# Reshaping a minibinder against Imm1 from Micromonospora pisi

The target was Imm1, the immunity protein of a predicted polymorphic toxin system: MSYVMTNPNMTDIPLADPEHGLTEFDEHIHLFMPFGGQGQSLWFSPEPGAEPELRVDIDIAADRAALNWLADDTYAVELPPGPPIRVQWATDAPVVDVPGETARVSVDTARRAVRAYLSTGGRPGGLEWVAEEPDVGLD

The starting design was a minibinder of 65 residues: SPAIFRYLSEDEQREFDALMREPGALRPGEVEMFAQLAEKVTTPEQAQALLGALRRMVARHKALQ

The predicted pose of the binder on its target:
């Protein structure tokens, strides 16, 4: 049984353990930077072929990421909302526009959250998770 | 030959080809990814970065087999 990291090239990368997973994470978020890339989008799932559970959209230059728990469509919050981030893993790849309201963690926090997911199989602990559809104050 | 070969020694070119073909080390999508990046290399620094990433990825995947 191995967790899987998926990248925009539709490559499923089996992860042997959390340390291997973090090494692959680090390699992939920087791989395209010398070629004009602007970060990376990565998906994590519990086994090959399974539905993804955690999505990370990272803008390295902004030091910002959107950390999305897919089962309930919530986003981790660490930082105040900022400008939208744009994620493009290579110059000829589609741009992922990520609202500043969802890109609320640093890259380091995203990395720690990925470690937590790969270690527990659950939504990373130690973070506040919010839905981005405002429901506050309308009751 | 791929654009990266303009910036690699003959030994490095053979290494790149060998790494790209290492059995079980890369999935087909990863092979295509590295092939596409190899065609986009325009500097020696990019060439070394790509070869380095390929070395690390292949070595890591072989160690997990």
């Amino acid at each position: 049984m191995s967790y899987v990291m998926t990248n925009p090239n539709m490559t499923d990368i089996p992860l042997a353990d959390p340390e291997h997973g973090l090494t692959e994470f680090d390699e992939h978020i920087h791989l395209f930077m010398p070629f004009g890339g602007q970060g990376q989008s990565l998906w994590f799932s519990p086994e090959p072929g399974a539905e993804p559970e955690l999505r990370v959209d990272i803008d390295i230059a902004a030091d910002r990421a959107a950390l999305n728990w897919l089962a309930d469509d919530t986003y981790a919050v660490e930082l105040p909302p900022g400008p939208p981030i744009r994620v493009q893993w290579a110059t000829d790849a589609p741009v992922v526009d990520v609202p500043g309201e969802t890109a609320r963690v640093s890259v380091d926090t995203a990395r720690r959250a990925v470690r937590a997911y790969l270690s527990t199989g659950g939504r990373p602990g130690g973070l506040e998770w919010v839905a981005e559809e405002p429901d506050v104050g309308l009751d | 030959s791929p654009a990266i070969f303009r910036y690699l020694s003959e030994d490095e070119q053979r290494e790149f080809d060998a790494l790209m073909r290492e059995p079980g080390a890369l999935r087909p999508g990863e092979v295509e990814m590295f092939a596409q990046l190899a065609e986009k290399v325009t500097t020696p620094e990019q060439a070394q970065a790509l070869l380095g990433a390929l070395r690390r990825m292949v070595a890591r995947h072989k160690a997990l087999q």

The site on the target had a polar helical stretch bearing H20, T23 and the acidic E24 and E27, followed by a hydrophobic patch of L31, F32, P34 and F35. Target T11, on a strand, and D92, in a loop, also took part. The starting binder laid helix 3 against the patch, while helix 4 ran from the patch along the polar stretch.

All structures and binding outcomes here were computed, not measured. Each trial made one or more replacements in the parent, the best design up to that point.

## Trial 1: H61->T

With H61->T, the binder was predicted to bind more loosely. H61, on helix 4, had hydrogen-bonded to target E24, which threonine was probably too short to reach. The variant could not be placed reliably on the target, and the starting design remained the parent.

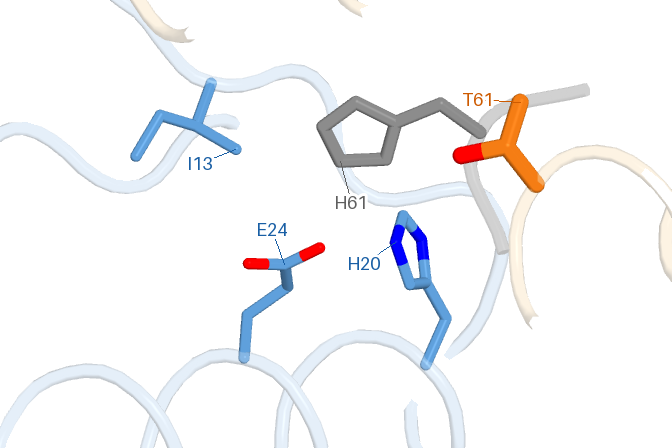
H61->T near target I13, H20 and E24, with the old side chain gray, the new one orange and target residues blue. The close-ups each come from a single predicted structure, whose polar contacts are dashed; some don't hold up in repeat predictions, and the text doesn't count them.

## Trial 2: R27->L/R56->Y

Predicted binding strength for R27->L/R56->Y was lower than for the parent. In a binder loop, R27 had touched target T11 and P14 and hydrogen-bonded to the D12 backbone, while R56 on helix 4 formed a salt bridge with target E27. Both replacements removed a positive charge, but without a trustworthy model of the complex neither could be singled out.

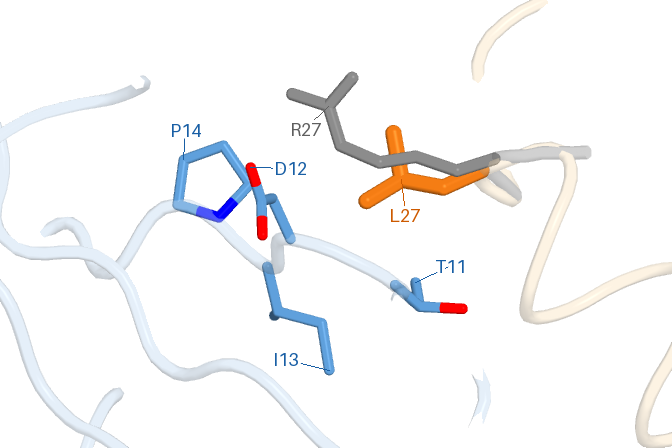
R27->L, laid onto the parent's pose, beside target T11, D12, I13 and P14.

## Trial 3: M57->W/H61->R/L64->H

After M57->W/H61->R/L64->H, all on helix 4, the binder was expected to hold on far more tightly. M57 had only grazed target E24 and H28, whereas the broad tryptophan ring lay against H28 and L31. R61 turned the hydrogen bond with target E24 into a salt bridge and reached I13. H64 kept target H20 but gave up A16, and the unchanged binder R60 settled against target E24 and E27.

Fuller packing and better charge pairing may both have contributed. All three replacements were carried forward.

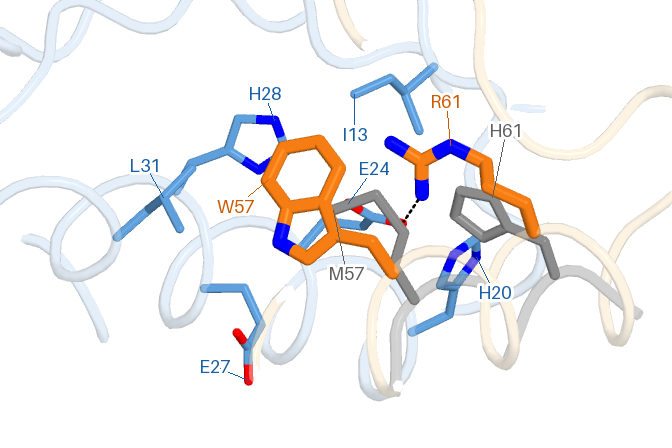
H61->R and M57->W with target I13, E24, H28 and L31.

## Trial 4: R27->E/M33->I/R61->N

R27->E/M33->I/R61->N strongly disfavored binding in the prediction, and no dependable pose emerged. The variant gave up binder R27's hydrogen bond to target D12 and R61's salt bridge with target E24. On helix 3, it also put a branched side chain where flexible M33 had fitted against target L31 and F32. The cost could not be divided among these changes.

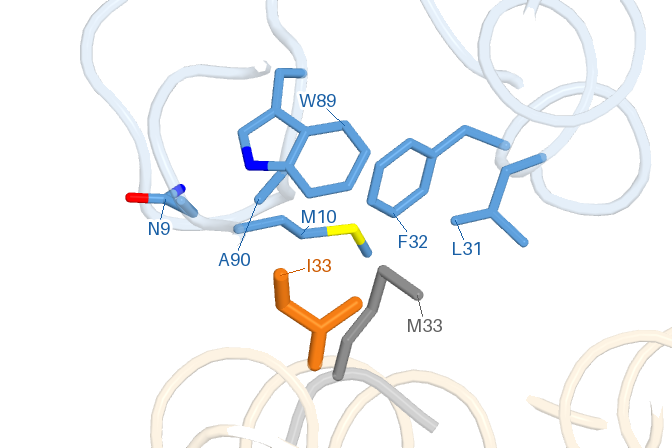
M33->I among target N9, L31, F32 and W89.

## Trial 5: R27->S

R27->S gave a computed gain in affinity and became the parent. Arginine had rested on target T11 and bonded to the D12 backbone, while serine made no lasting contact, and binder R61 also left target I13. The contacts did not explain the gain, though they suggested that this loop's hold on the target was dispensable.

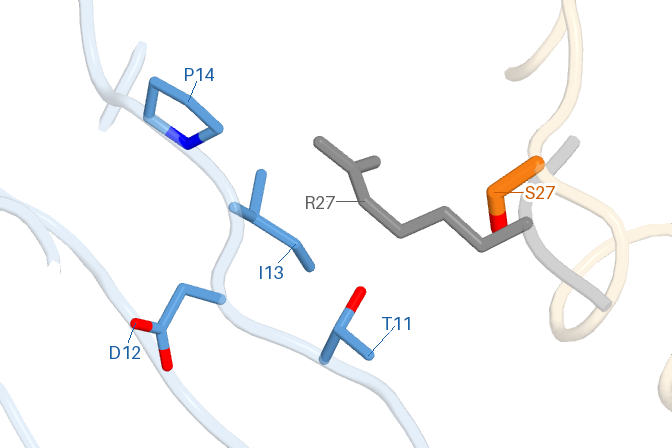
R27->S beside target T11, D12, I13 and P14.

## Trial 6: E32->V/A49->I

The binder with E32->V/A49->I was a stronger predicted hit than the parent. On helix 4, A49 had touched only target P34; isoleucine covered F35 as well, while binder V41 drew back from that ring. Position 32, on helix 3, had no persistent contact before or after. Extra hydrophobic packing at 49 was a plausible cause, although the trial did not separate the replacements. Both were kept.

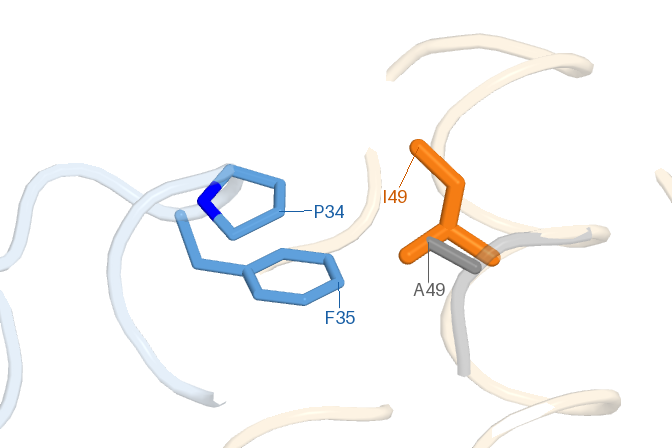
A49->I with target P34 and F35.

## Trial 7: R61->K

With R61->K, the binder was modelled as binding more loosely. Lysine kept the charge but lost the salt bridge to target E24, and binder R60 slipped off target H20. Charge alone seemed insufficient at 61, where arginine's longer reach and forked guanidinium group probably mattered.

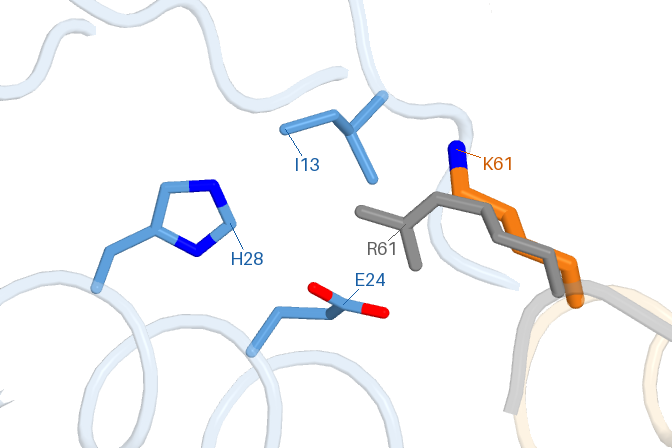
R61->K near target I13, E24 and H28.

## Trial 8: L37->R/K40->V/H64->S

Computed binding strength for L37->R/K40->V/H64->S was far below the parent's, and the variant's placement was uncertain. On helix 3, L37 had nestled among target L31, F32 and F35, and K40 had paired with target D92; farther along the binder, H64 had met target H20. Pushing a charge into the hydrophobic patch was probably costly, but the other replacements may have hurt too.

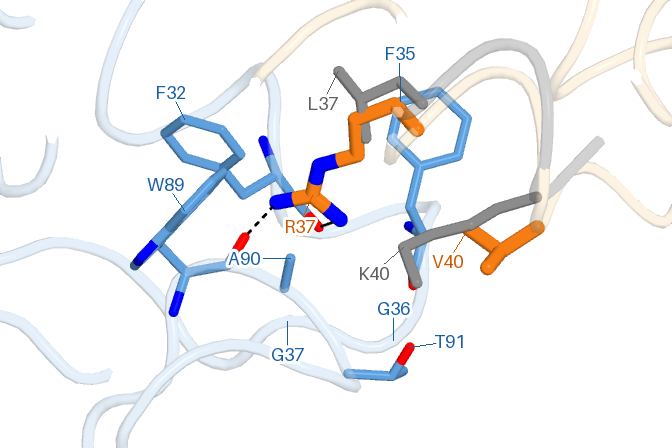
L37->R and K40->V near target F32, F35, W89 and T91.

## Trial 9: E30->K/L37->I/L50->I

After E30->K/L37->I/L50->I, the binder was predicted to hold on far more loosely, with no convincing bound arrangement. In the parent, E30 lay against target T11, L37 sat in the hydrophobic patch, and L50 on helix 4 touched target F35. Isoleucine branches closer to the backbone than leucine and may have fitted poorly, though the charge reversal at 30 could also have been responsible.

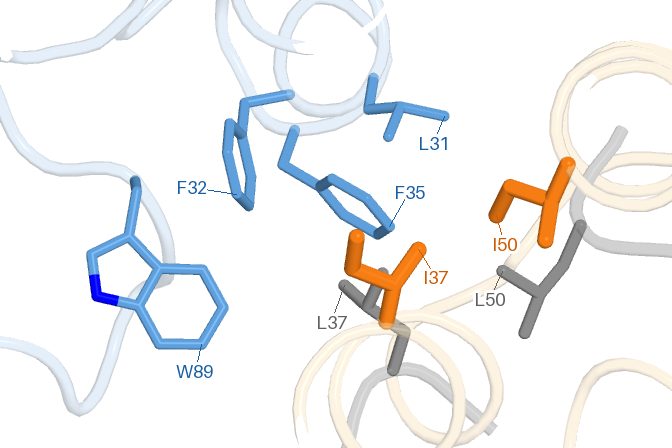
L37->I and L50->I with target L31, F32, F35 and W89.

## Trial 10: K40->L/H64->L

K40->L/H64->L disfavored binding in the model. Binder L40 could not replace the salt bridge to target D92 and only brushed F35 and T91. L64 still lay against target H20, so the lost charge pair was the more visible explanation, though it was not isolated.

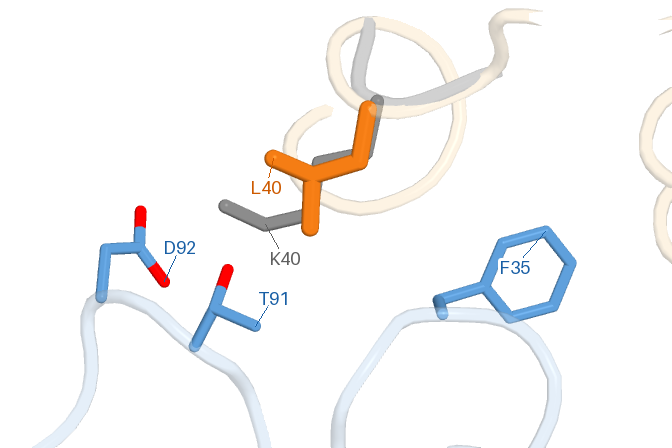
K40->L near target F35, T91 and D92.

## Trial 11: I49->V/R61->V

I49->V/R61->V brought a large loss in predicted affinity and left the pose unresolved. Valine offered less bulk than binder I49 had laid over target P34 and F35, and at 61 it could not pair with target E24. Its modest helix propensity may also have weakened helix 4.

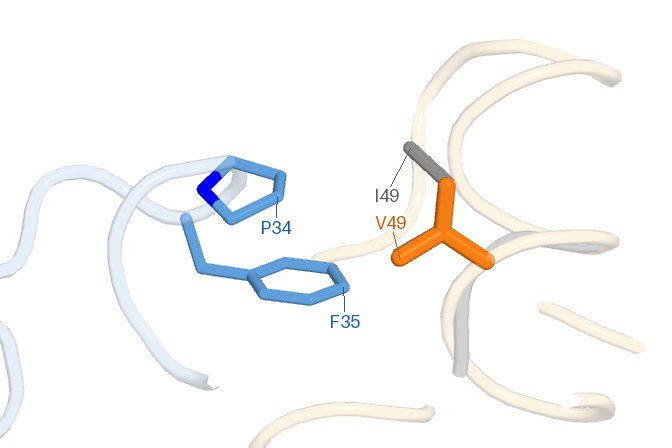
I49->V beside target P34 and F35.

## Trial 12: I49->Q/W57->M/H64->L

The binder with I49->Q/W57->M/H64->L was computed to be a far weaker hit. Its Q49 kept target P34 but lost F35, and M57 kept target E27 but lost H28 and L31. Binder V41 returned to target F35 and L64 added target A16, apparently too little to offset the thinner packing along helix 4.

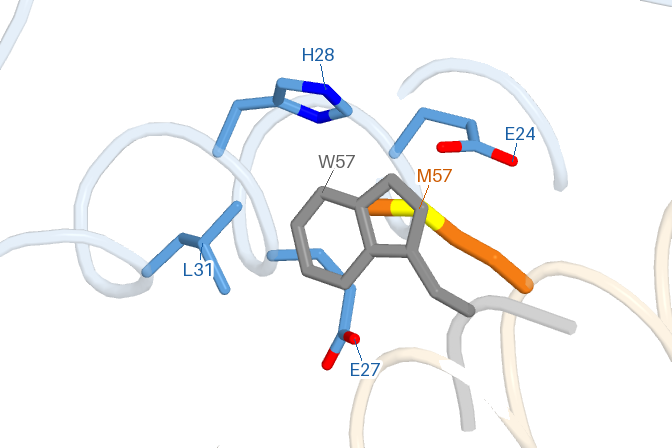
W57->M with target E24, E27, H28 and L31.

## Trial 13: M33->Q/H64->L

With M33->Q/H64->L, binding was predicted to be far looser. Binder Q33 stayed on target F32 but traded L31 for N9, while L64 kept target H20. Elsewhere, binder F34 moved onto target L31, and target E27 gained a hydrogen bond from W57 but lost its packing with R60. A polar amide probably suited the hydrophobic patch less well than methionine, though L64 may have shared the blame.

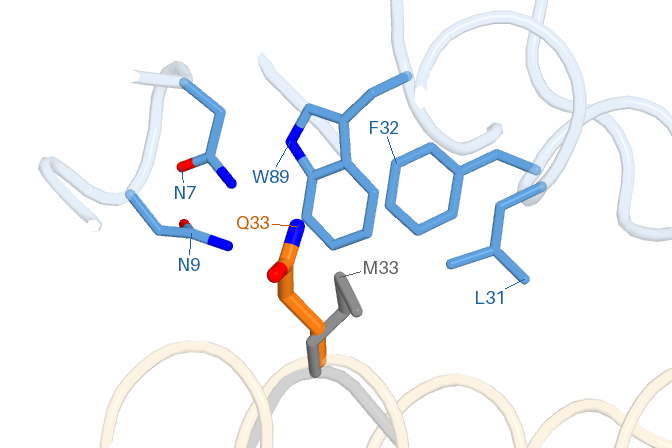
M33->Q among target N9, L31, F32 and W89.

## Trial 14: G29->L/L37->V

Modelled binding strength for G29->L/L37->V, both on helix 3, was lower than for the parent. Where glycine had scarcely met the target, L29 lay against N9 and M10. The shorter V37 retained target F32 and F35 but no longer reached L31, suggesting that new contact at the rim did not repay a gap in the patch.

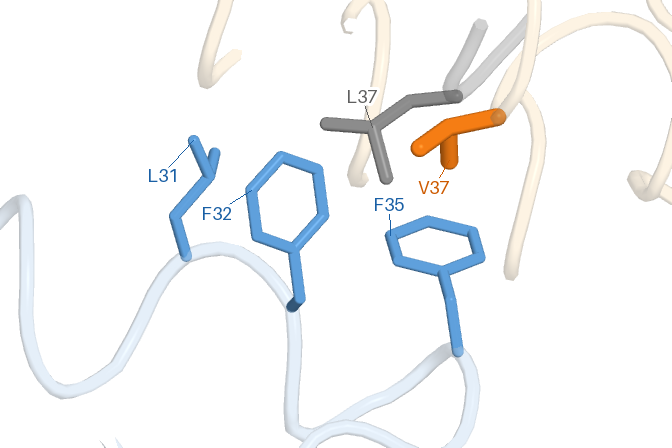
L37->V with target L31, F32 and F35.

## Trial 15: H64->R

After H64->R, the binder was expected to hold on more loosely. R64 stayed against target H20 and added a hydrogen bond to it. One helical turn away, binder R60 gained a salt bridge with target E27 but stopped packing against H20 and E24. That rearrangement may have cost more than the new polar bonds returned.

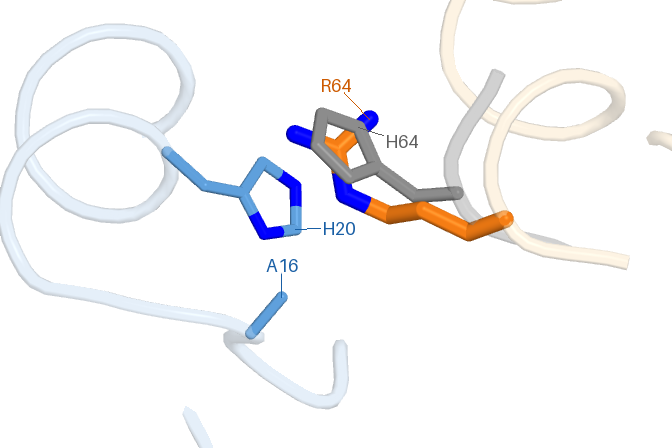
H64->R beside target A16 and H20.

## Trial 16: K40->E/Q46->N/R60->S

K40->E/Q46->N/R60->S strongly disfavored predicted binding. Binder E40 lost the salt bridge to target D92, and the shorter N46 on helix 4 touched target F35 but missed the hydrogen bond to the P34 backbone. R60 had stretched across target H20, T23, E24 and E27, forming a salt bridge with E24; serine managed only a hydrogen bond there. Binder I49 also left target F35, and new contacts from W57, R61 and H64 evidently did not compensate.

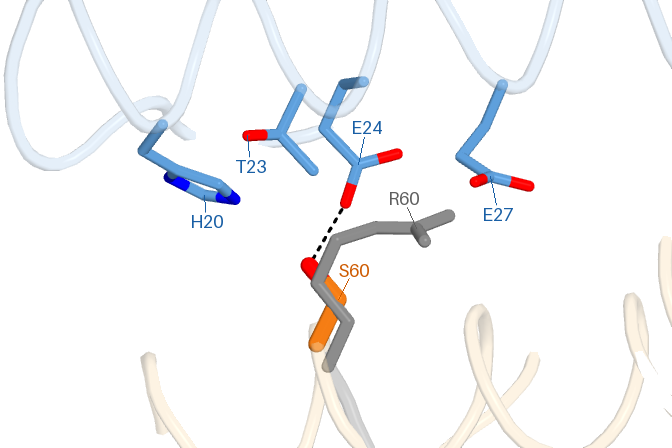
R60->S with target H20, T23, E24 and E27.

## Trial 17: V41->H

V41->H produced a loss in computed affinity. In this binder loop, valine had only skimmed target F35, whereas histidine pressed against it. Binder S27 and R61 gained contact with target T11 and I13, respectively, but L37 lost target L31. The larger ring may have nudged helix 3 out of its seat.

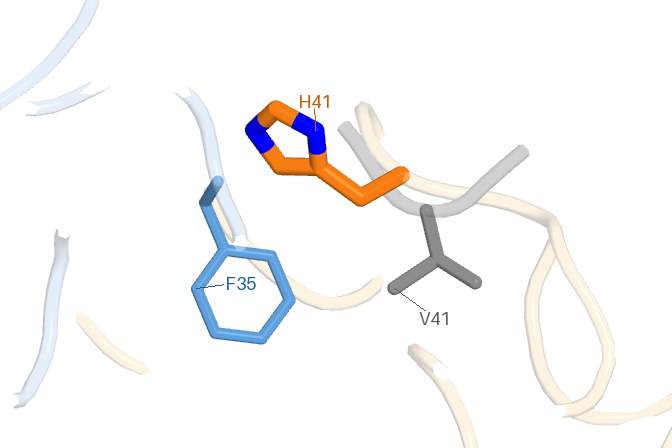
V41->H beside target F35.

## Trial 18: R56->K/R61->I

The binder with R56->K/R61->I was a far weaker predicted hit and could not be positioned with confidence. Its arginines had formed salt bridges with target E27 and E24, respectively. Isoleucine could not supply one, and whether lysine alone would have served at 56 remained open.

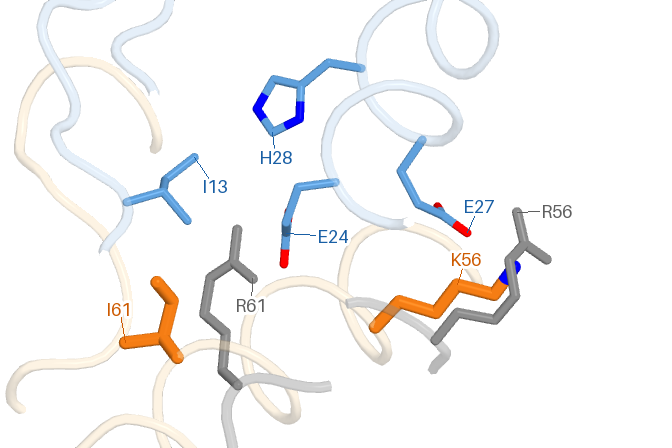
R61->I and R56->K near target I13, E24, E27 and H28.

## Trial 19: S27->D

With S27->D, the binder was predicted to bind about as well as the parent, which was retained. Serine and aspartate both just grazed target T11, consistent with a peripheral position that tolerated either small polar side chain.

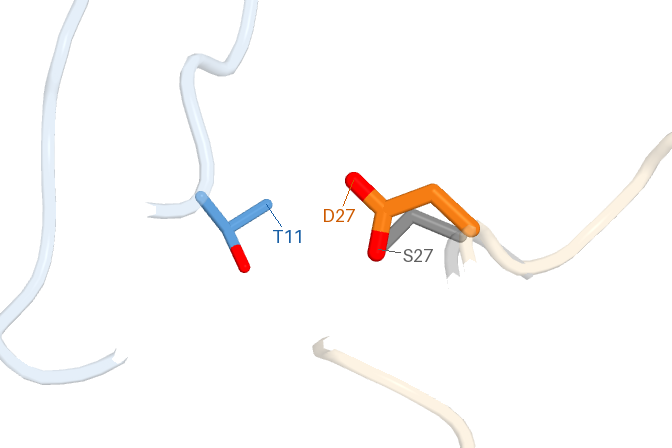
S27->D beside target T11.

## The best design

The best design came from trial 6, carried R27->S/E32->V/A49->I/M57->W/H61->R/L64->H, and was predicted to bind far better than the start, with a confidently modelled interface.

Its sequence was: SPAIFRYLSEDEQREFDALMREPGALSPGEVVMFAQLAEKVTTPEQAQILLGALRRWVARRKAHQ

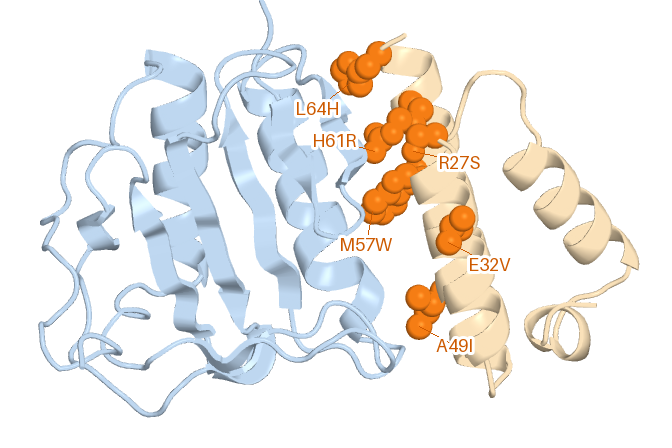
The final complex, with the target pale blue, the binder pale orange and side chains that differ from the start as orange spheres.

## What this target wants from a binder

Over target L31, F32, P34 and F35, the predictions favored close nonpolar packing from binder M33, L37, I49 and L50, with the large aromatic W57 spanning from L31 to H28 and E27. Along the acidic helix they favored arginines, with binder R56 facing target E27 and R60 and R61 facing E24. At the edges, the favored design paired K40 with target D92, bonded Q46 to the target P34 backbone, and rested H64 on target H20 and E30 on target T11. Binder position 27 did best when small and polar.

The predictions argued against lysine or threonine at binder position 61, arginine at 64 and histidine at 41, each tested alone. Combined replacements also argued, with less certainty about any single position, against polar, charged, shorter or differently branched side chains over the hydrophobic patch, and against removing the positive charges opposite the target's acids. New contacts at the rim did not improve predicted binding when they came with a loss of central packing.